Client: The target is a lipase from Gammaproteobacteria, possibly just one domain. Its site mixes greasy side chains with strand backbone and a polar rim. How does a binder cover the grease without stranding polar groups?

Target: MALEKGIAELVREFIDAGRPSSREQNIDDRRRGYLASTVLAGEQEKRVQVEDIELDGMAFRVVSPLNASGALPAIIYYHGGCFISGGFATHDHQLRQLAYHSGCRVIAVQYRLAPEHTFPAAHDDAERGALIIHRRAEQLGIDASRITLAGDSAGGHLALVTALRLKTAQAWQPAQLVLIYPMLDATASMKSYIDNGKDYIITEDYPAQRL

Starting 94-residue minibinder: GEGEIDEEEVKLLEEIGEELGIRVVVIVSSPSFIAPFLRFAMRNIYREDPDEEEIEEFLEEMADEIEEDPDLILLFIFSPKGGGFSVKFLRAEE

Here is the predicted structure of the unmutated complex.
Amino acid sequence: MALEKGIAELVREFIDAGRPSSREQNIDDRRRGYLASTVLAGEQEKRVQVEDIELDGMAFRVVSPLNASGALPAIIYYHGGCFISGGFATHDHQLRQLAYHSGCRVIAVQYRLAPEHTFPAAHDDAERGALIIHRRAEQLGIDASRITLAGDSAGGHLALVTALRLKTAQAWQPAQLVLIYPMLDATASMKSYIDNGKDYIITEDYPAQRL
Amino acid sequence: GEGEIDEEEVKLLEEIGEELGIRVVVIVSSPSFIAPFLRFAMRNIYREDPDEEEIEEFLEEMADEIEEDPDLILLFIFSPKGGGFSVKFLRAEE
Repeated sequence: MALEKGIAELVREFIDAGRPSSREQNIDDRRRGYLASTVLAGEQEKRVQVEDIELDGMAFRVVSPLNASGALPAIIYYHGGCFISGGFATHDHQLRQLAYHSGCRVIAVQYRLAPEHTFPAAHDDAERGALIIHRRAEQLGIDASRITLAGDSAGGHLALVTALRLKTAQAWQPAQLVLIYPMLDATASMKSYIDNGKDYIITEDYPAQRL
Repeated sequence: GEGEIDEEEVKLLEEIGEELGIRVVVIVSSPSFIAPFLRFAMRNIYREDPDEEEIEEFLEEMADEIEEDPDLILLFIFSPKGGGFSVKFLRAEE
């Protein structure tokens, strides 16, 4: 597997970061706790280039290996956080480790979060981001035939659903999926994507402030 | 939560990989997530009924190895077009 070392380092960063309890927290406290736990995970990998850009109204963080030339394989990354938290800052360490060790250009998608934007806003943004990145592959310095969709937890769910949506739309297909302890609770909805091709994914995981 | 999956969900991941024609890599460390993948492999690849004693022994060995080497991670890989199902261990810094 071309990404194995980058994936291993990414997983280690998630293990080291830990997590706050989501029970009995309001949304602002969960977002701050998630950010604090990830920012304190250790030293940032500095041997990468980080660039925040906007394309077609969407924001991306592009993390590239230093001294890259020509088109690189790419990883489109969807962060976790139960669809209610997370962003570029919570995953900056992980994105840097992934790019440095994999040699891929890593492109994180800023997708809309609940409760401000309910289902299917995150799913729509994940798909839209993938379409933008693929369409602009030359501009982004990526090899459009070697794009991985990846994500952790809620982001793993988004990577999977995005691959299914791209197939249904007859757009393009990723070279592979990398799902890091993905949220698969909506599996029945995913079977509906396979069987019918048009059903929306409905998940009970967000806005998930209940137990 | 994230470590909970059943054998039908594992089969669905295999079906999605086949339908899309792409490799699916799943990364986990929870025994509750690992056991359904082993049952899937026994039933669908080796064409045998799952042997729960073998699964339990594997999970016990895995738990010991993870405790002794926290940098060890486990990958489940679904390869499309008859490429099969495989299990791989990786080390983060080696």

Consultant: Every structure and binding outcome here is computed, not measured. Each round is compared with the incumbent, the best design so far. Substituted residues are the binder's, and the partners they touch are the target's.

Client: Round one changes leucine 20 to serine, aspartate 71 to phenylalanine, leucine 90 to valine and alanine 92 to glycine. Leu20 rests on Ala163, Leu164 and Lys167. Asp71 pairs with Arg12, Ala92 touches that arginine, and Leu90 grazes Glu4 and Ala8.

Consultant: The variant underperforms in silico, with no reliable placement. Losing both a hydrophobic contact and a salt bridge may explain it.

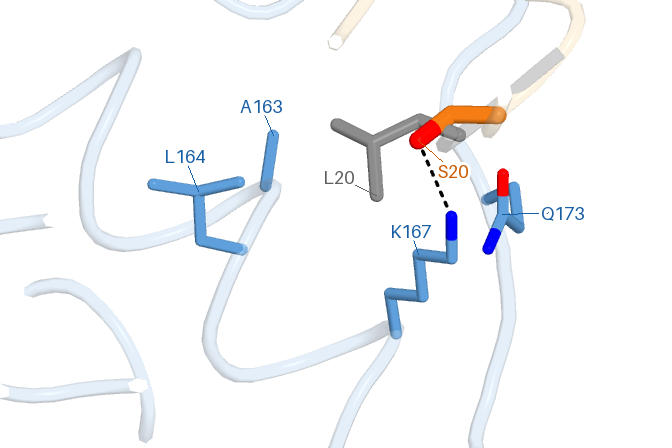
Leucine 20 to serine near target Ala163, Leu164 and Lys167, with old side chains gray, new ones orange and target residues blue. Dashes in these pictures mark polar contacts in a single prediction; the text follows the consensus of the predictions, so the two can differ.

Client: Next come glutamate 2 to asparagine, isoleucine 22 to arginine, phenylalanine 33 to leucine and aspartate 71 to isoleucine. Glu2 touches Tyr181, Ile22 touches Pro174 and Leu177, Asp71 pairs with Arg12, and Phe33 lacks a steady partner.

Consultant: These are computed to be strongly unfavorable, leaving the pose uncertain. Charge among nonpolar neighbors at 22 is one suspect.

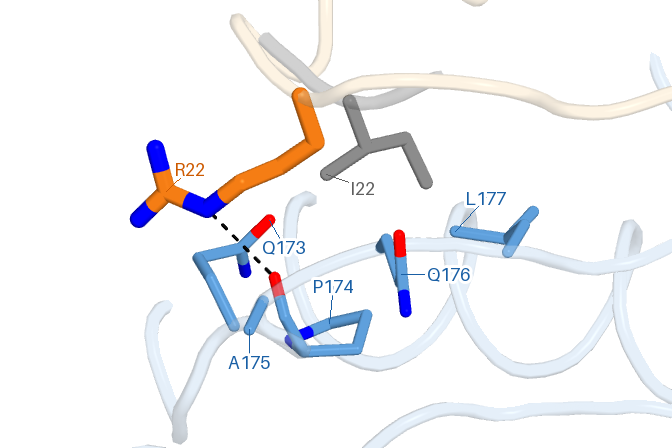
Isoleucine 22 to arginine near target Pro174 and Leu177.

Client: What about leucine 12 to glutamate, leucine 13 to tryptophan, arginine 23 to valine and valine 25 to isoleucine? Leu12 meets Thr187 and Lys191, and Leu13 meets Leu184. Arg23 and Val25 hydrogen-bond, backbone to backbone, with the target strand at Leu177.

Consultant: The set underperforms badly in silico, and no convincing complex emerges. Charge and bulk might disrupt the first helix's packing.

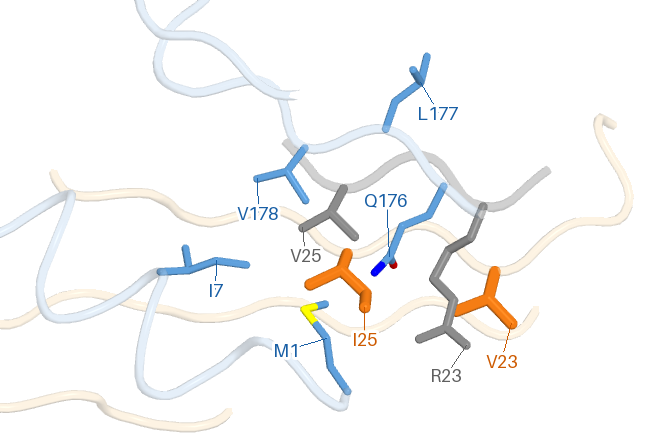
Valine 25 to isoleucine and arginine 23 to valine near target Leu177 and Val178.

Client: And valine 25 to proline alone? Val25 bonds to the backbones of Leu177 and Leu179 and lies against Val178.

Consultant: It is predicted to be severely deleterious, with no dependable pose. Proline lacks an amide hydrogen, so it probably breaks the strand pairing.

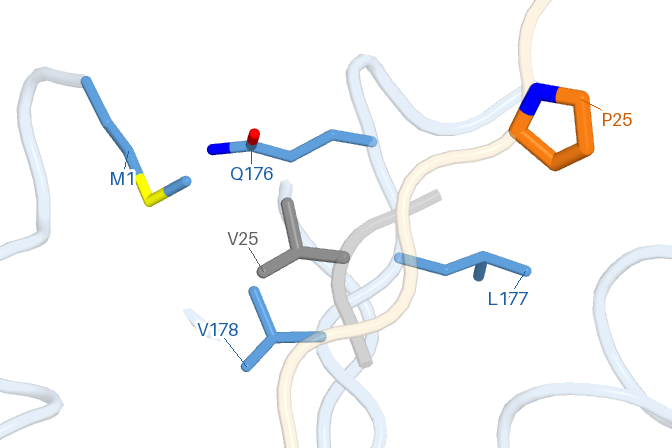
Valine 25 to proline near target Leu177 and Val178.

Client: Round five is isoleucine 5 to leucine, where Ile5 touches Leu184.

Consultant: That is computed to be highly unfavorable, and the placement becomes unreliable. The contacts don't explain so large an effect.

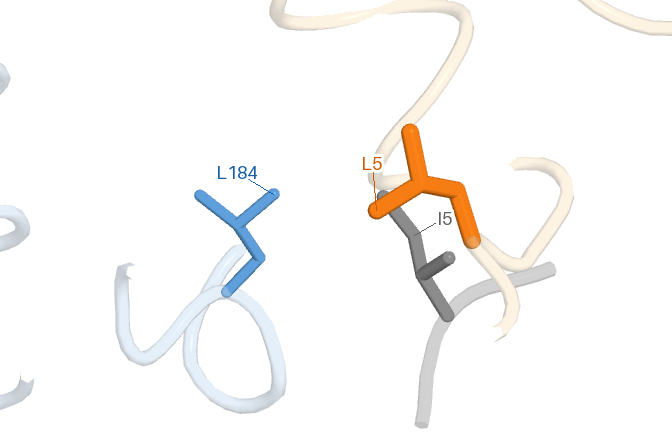
Isoleucine 5 to leucine near target Leu184.

Client: Now glutamate 2 to arginine and glutamate 19 to aspartate. Glu2 lies on Tyr181, and Glu19 brushes Lys167.

Consultant: The pair greatly underperforms in silico, without a trustworthy pose. Either the charge reversal or the shorter acid could be responsible.

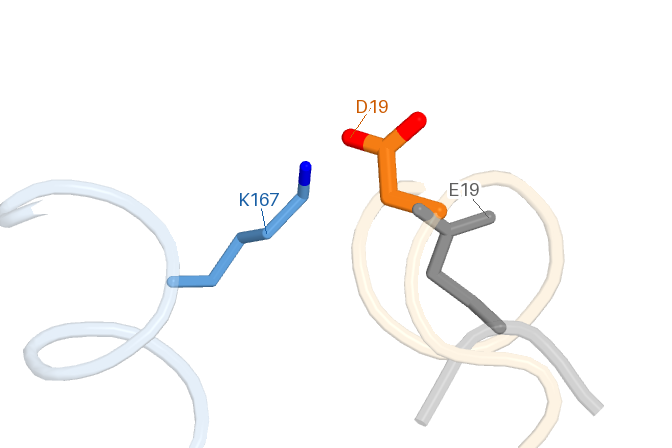
Glutamate 19 to aspartate near target Lys167.

Client: Consider glutamate 2 to isoleucine, valine 26 to tryptophan, leucine 75 to tyrosine and alanine 92 to tryptophan. Glu2 touches Tyr181, Val26 touches Pro182, Ala92 touches Arg12, and Leu75 has no regular partner.

Consultant: They are predicted to be deleterious, and the binder finds no clear position. The large rings may crowd the interface or the fold.

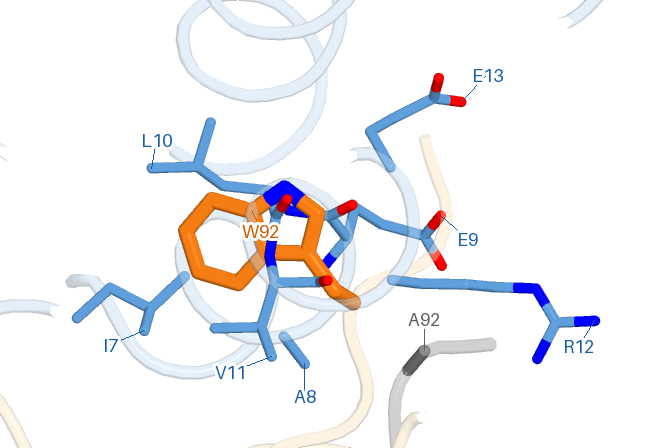
Alanine 92 to tryptophan near target Arg12.

Client: Round eight is tyrosine 46 to glutamate, in a loop without steady target contact.

Consultant: It outperforms in silico and becomes the incumbent. Glu46 forms a salt bridge with Arg146, and the pose shifts. Binder Ile34, Leu38 and Arg39 now reach Ile180, Leu98 and His101 respectively, while Ile27 leaves Val11. The charge pair plausibly helps seat the second helix.

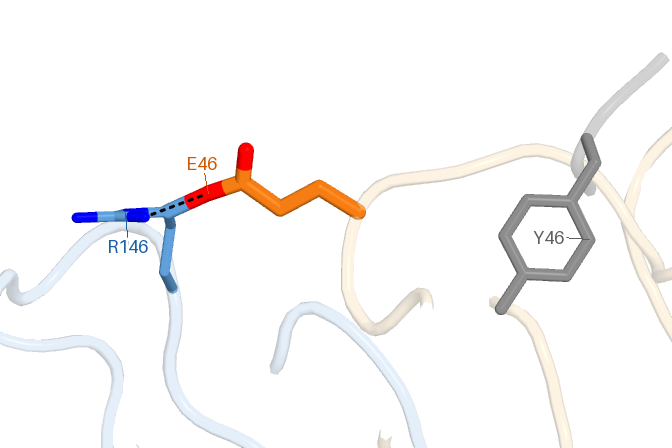
Tyrosine 46 to glutamate beside target Arg146.

Client: How about glycine 3 to lysine? Gly3 has no lasting partner.

Consultant: The prediction is neutral, so the incumbent stays. Lys3 finds no partner either, which probably explains it.

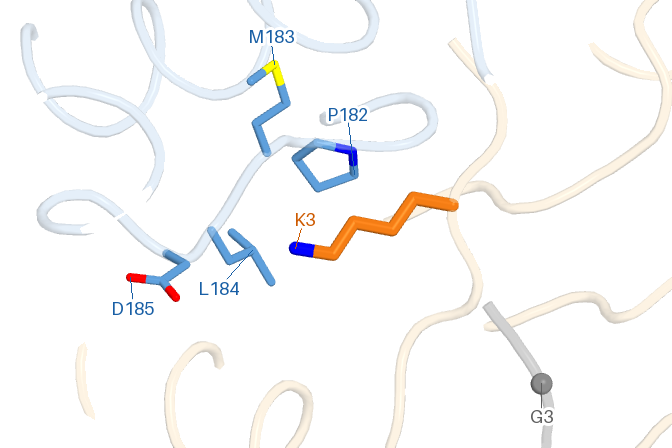
Glycine 3 to lysine near target Leu184 and Asp185.

Client: Then glutamate 19 to alanine, leucine 20 to phenylalanine, arginine 23 to isoleucine and proline 31 to leucine. Glu19 hydrogen-bonds to Lys167, Leu20 sits on Ala163, Leu164 and Lys167, and Arg23 touches Gln176 and pairs with Leu177. Pro31 is unengaged.

Consultant: This is computed to be very unfavorable, with no credible pose. Leucine's patch may not accommodate a ring, though that substitution isn't isolated.

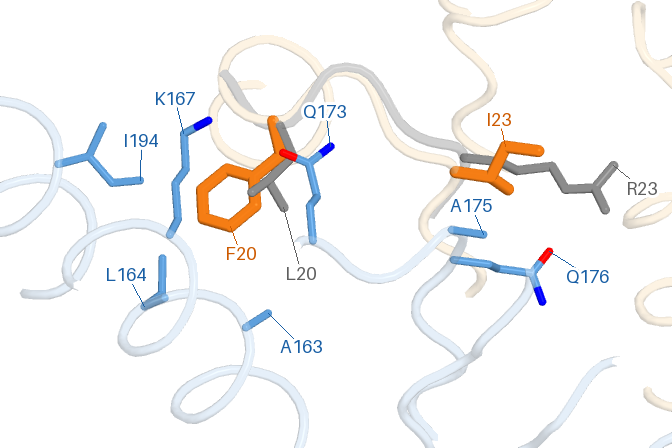
Leucine 20 to phenylalanine and arginine 23 to isoleucine near target Leu164 and Gln176.

Client: Round eleven combines leucine 13 to phenylalanine, isoleucine 27 to leucine, proline 31 to leucine and arginine 39 to glutamate. Leu13 touches Leu184, Ile27 touches Ile180 and pairs with Leu179 and Tyr181, and Arg39 touches His101. Pro31 remains unengaged.

Consultant: Together they are predicted to be neutral and aren't kept. Phe13 adds Leu179 and Pro182, Leu31 skims Gln94 and Ile180, and Leu27 and Glu39 retain the old contacts. Extra contact need not bring a gain.

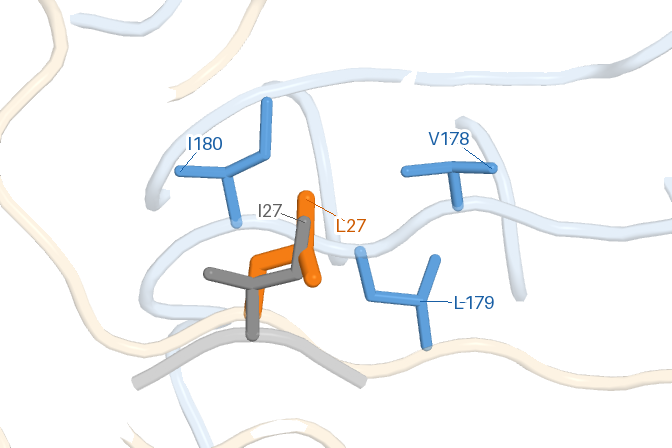
Isoleucine 27 to leucine near target Leu179 and Ile180.

Client: What of valine 24 to isoleucine and valine 28 to lysine? Val24 lies on Leu177 and Leu179, and Val28 on Tyr181.

Consultant: The pair is computed to be favorable, and both carry forward. The partners are unchanged, so the cause is unclear. Isoleucine may fill the space by the leucines better.

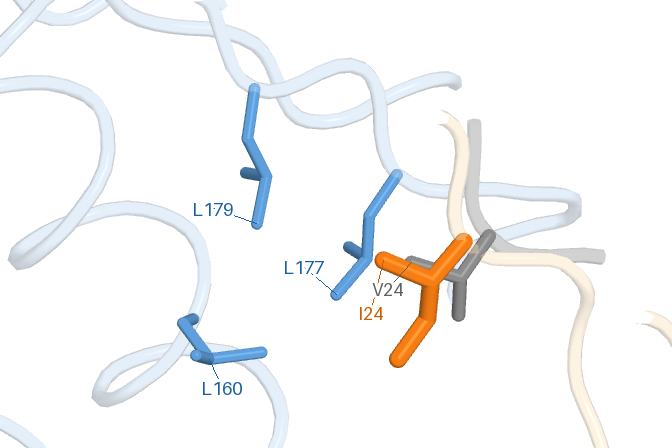
Valine 24 to isoleucine near target Leu177 and Leu179.

Client: Next are serine 29 to alanine, proline 36 to isoleucine, leucine 38 to methionine and proline 70 to aspartate. Ser29 hydrogen-bonds to Tyr181, Leu38 touches Leu98 and Val178, and neither proline has steady contact.

Consultant: This outperforms in silico and becomes the incumbent. In a shifted pose, Met38 adds Ile75 and Ser102, Ile36 meets His101, and binder Met42 gains Pro73. Ala29 and Asp70 are unengaged, and binder Arg39 leaves His101. Flexible methionine and a helix relieved of proline may both help.

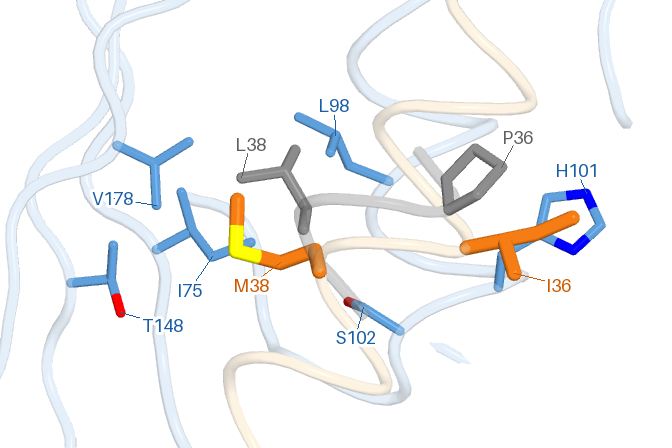
Leucine 38 to methionine and proline 36 to isoleucine near target Ile75, Leu98 and His101.

Client: And isoleucine 22 to valine with valine 25 to isoleucine? Ile22 touches Leu177, while Val25 pairs with Leu177 and Leu179 and touches Val178.

Consultant: Their computed effect is neutral, so the incumbent stands. The pose moves and Val22 meets Gln176, but Ile25 preserves the pairing, as might be expected of another strand-friendly residue.

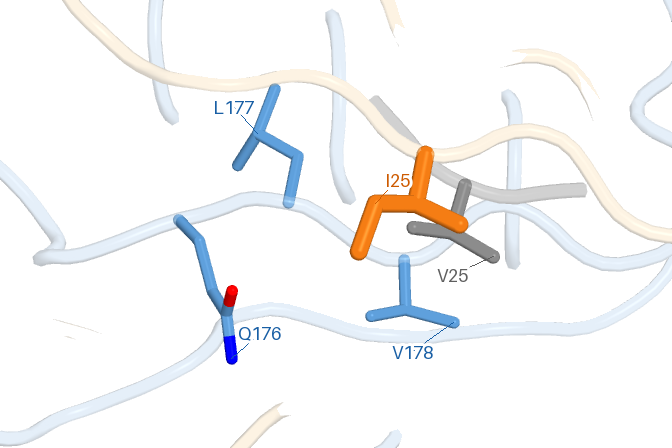
Valine 25 to isoleucine near target Leu177 and Val178.

Client: Round fifteen brings isoleucine 24 to histidine, valine 25 to tryptophan, valine 26 to phenylalanine and valine 87 to arginine. Ile24 covers Leu177 and Leu179, Val25 pairs with both, Val26 touches Leu179, and Val87 has no steady partner.

Consultant: The predicted effect is strongly deleterious. Trp25 keeps the pairing and bonds to Gln176, but His24 and Phe26 lose Leu179, Phe26 meeting Pro182 instead. Arg87 is unengaged. As the pose shifts, binder Ile27 loses Ile180 and Arg23 its bond to Gln176. Rings probably fit this strand poorly.

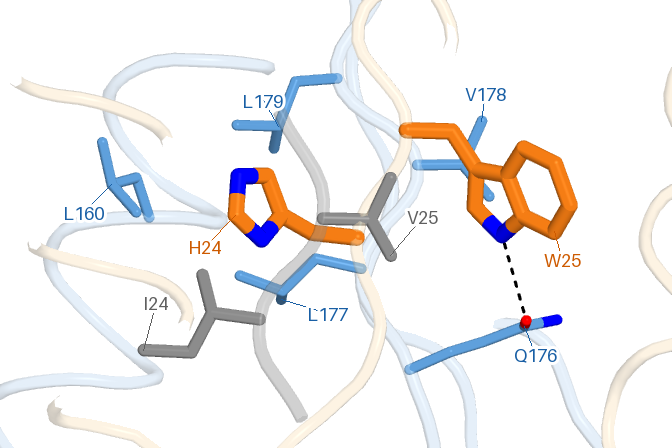
Valine 25 to tryptophan and isoleucine 24 to histidine near target Gln176, Leu177 and Leu179.

Client: Now isoleucine 16 to glutamine, isoleucine 22 to valine, valine 25 to isoleucine and isoleucine 45 to methionine. Ile16 touches Leu160 and Leu164, Ile22 touches Leu177, Val25 pairs with the strand, and Ile45 meets Arg146, Ala175 and Gln176.

Consultant: The combination is predicted to be beneficial, and all four carry forward. Gln16 keeps only Leu164, Val22 meets Gln176, and Ile25 and Met45 retain their partners. The pose shifts, with binder Met42 trading Pro73 for Ile75 and Thr148, and Arg23 losing its bond to Gln176. Since the substitutions at 22 and 25 were neutral together, Gln16 or Met45 probably contributes.

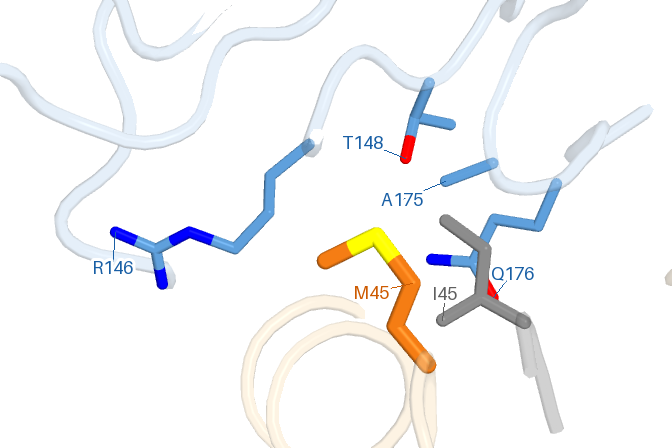
Isoleucine 45 to methionine near target Arg146, Ala175 and Gln176.

Client: What about glutamate 2 to serine, glutamate 8 to arginine, glutamate 15 to valine and isoleucine 34 to histidine? Only Ile34 has a steady partner, Ile180.

Consultant: The variant underperforms markedly in silico. His34 still touches Ile180, Ser2 grazes Tyr181, and binder Ala29 bonds to Tyr181. But in the shifted pose, binder Ile36 loses His101, and Met42 loses Ile75 and Thr148. A polar ring at 34 may unseat that helix.

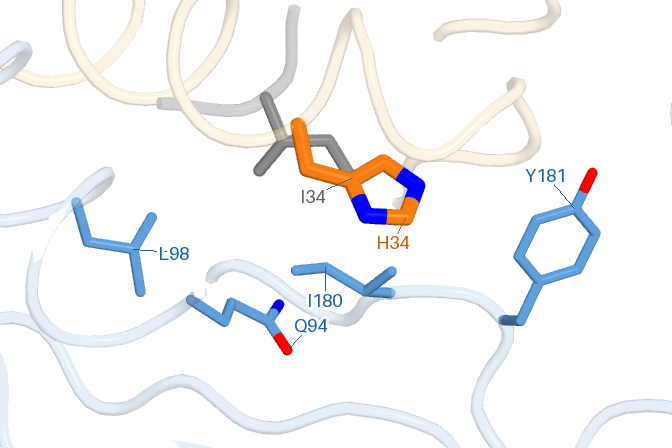
Isoleucine 34 to histidine near target Leu98 and Ile180.

Client: And arginine 23 to proline? Arg23 makes a backbone bond with Leu177.

Consultant: That is computed to be sharply unfavorable. Pro23 keeps the bond and touches Gln176, yet the pose shifts. Binder Ala35 loses Leu98, Met38 loses Ser102, and Met42 loses Thr148. A constrained strand entrance may misalign the second helix.

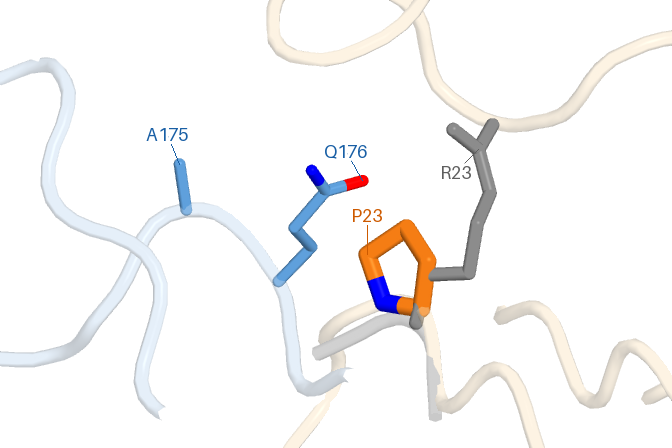
Arginine 23 to proline near target Ala175 and Gln176.

Client: Which design is best overall?

Consultant: The one from round sixteen, which far outperforms the start in silico and has a confidently predicted interface.

Final sequence: GEGEIDEEEVKLLEEQGEELGVRIIVIKASPSFIAIFMRFAMRNMEREDPDEEEIEEFLEEMADEIEEDDDLILLFIFSPKGGGFSVKFLRAEE

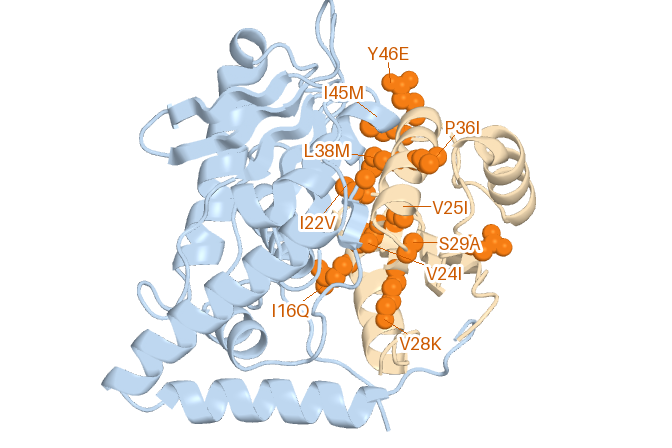
The final complex, with the target pale blue, the binder pale orange and side chains that differ from the start as orange spheres.

Client: So what does this target want?

Consultant: The predictions favor a binder strand whose residues 23, 25 and 27 pair with the target backbone at Leu177, Leu179 and Tyr181, with branched aliphatic side chains from 24 to 27. On one flank, binder Leu13 covers Leu184, and Leu20 covers Ala163 and Leu164. On the other, Ile34 covers Ile180, Ile36 meets His101, and methionines 38, 42 and 45 reach around Leu98, Ile75 and Ala175. An acid at 46 is favored too, although its salt bridge to Arg146 is not among the final contacts.

They disfavor proline at 23 or 25, and leucine at 5. Less certainly, since these substitutions came in groups, they argue against rings at 24 to 26, histidine at 34 and replacing Leu20.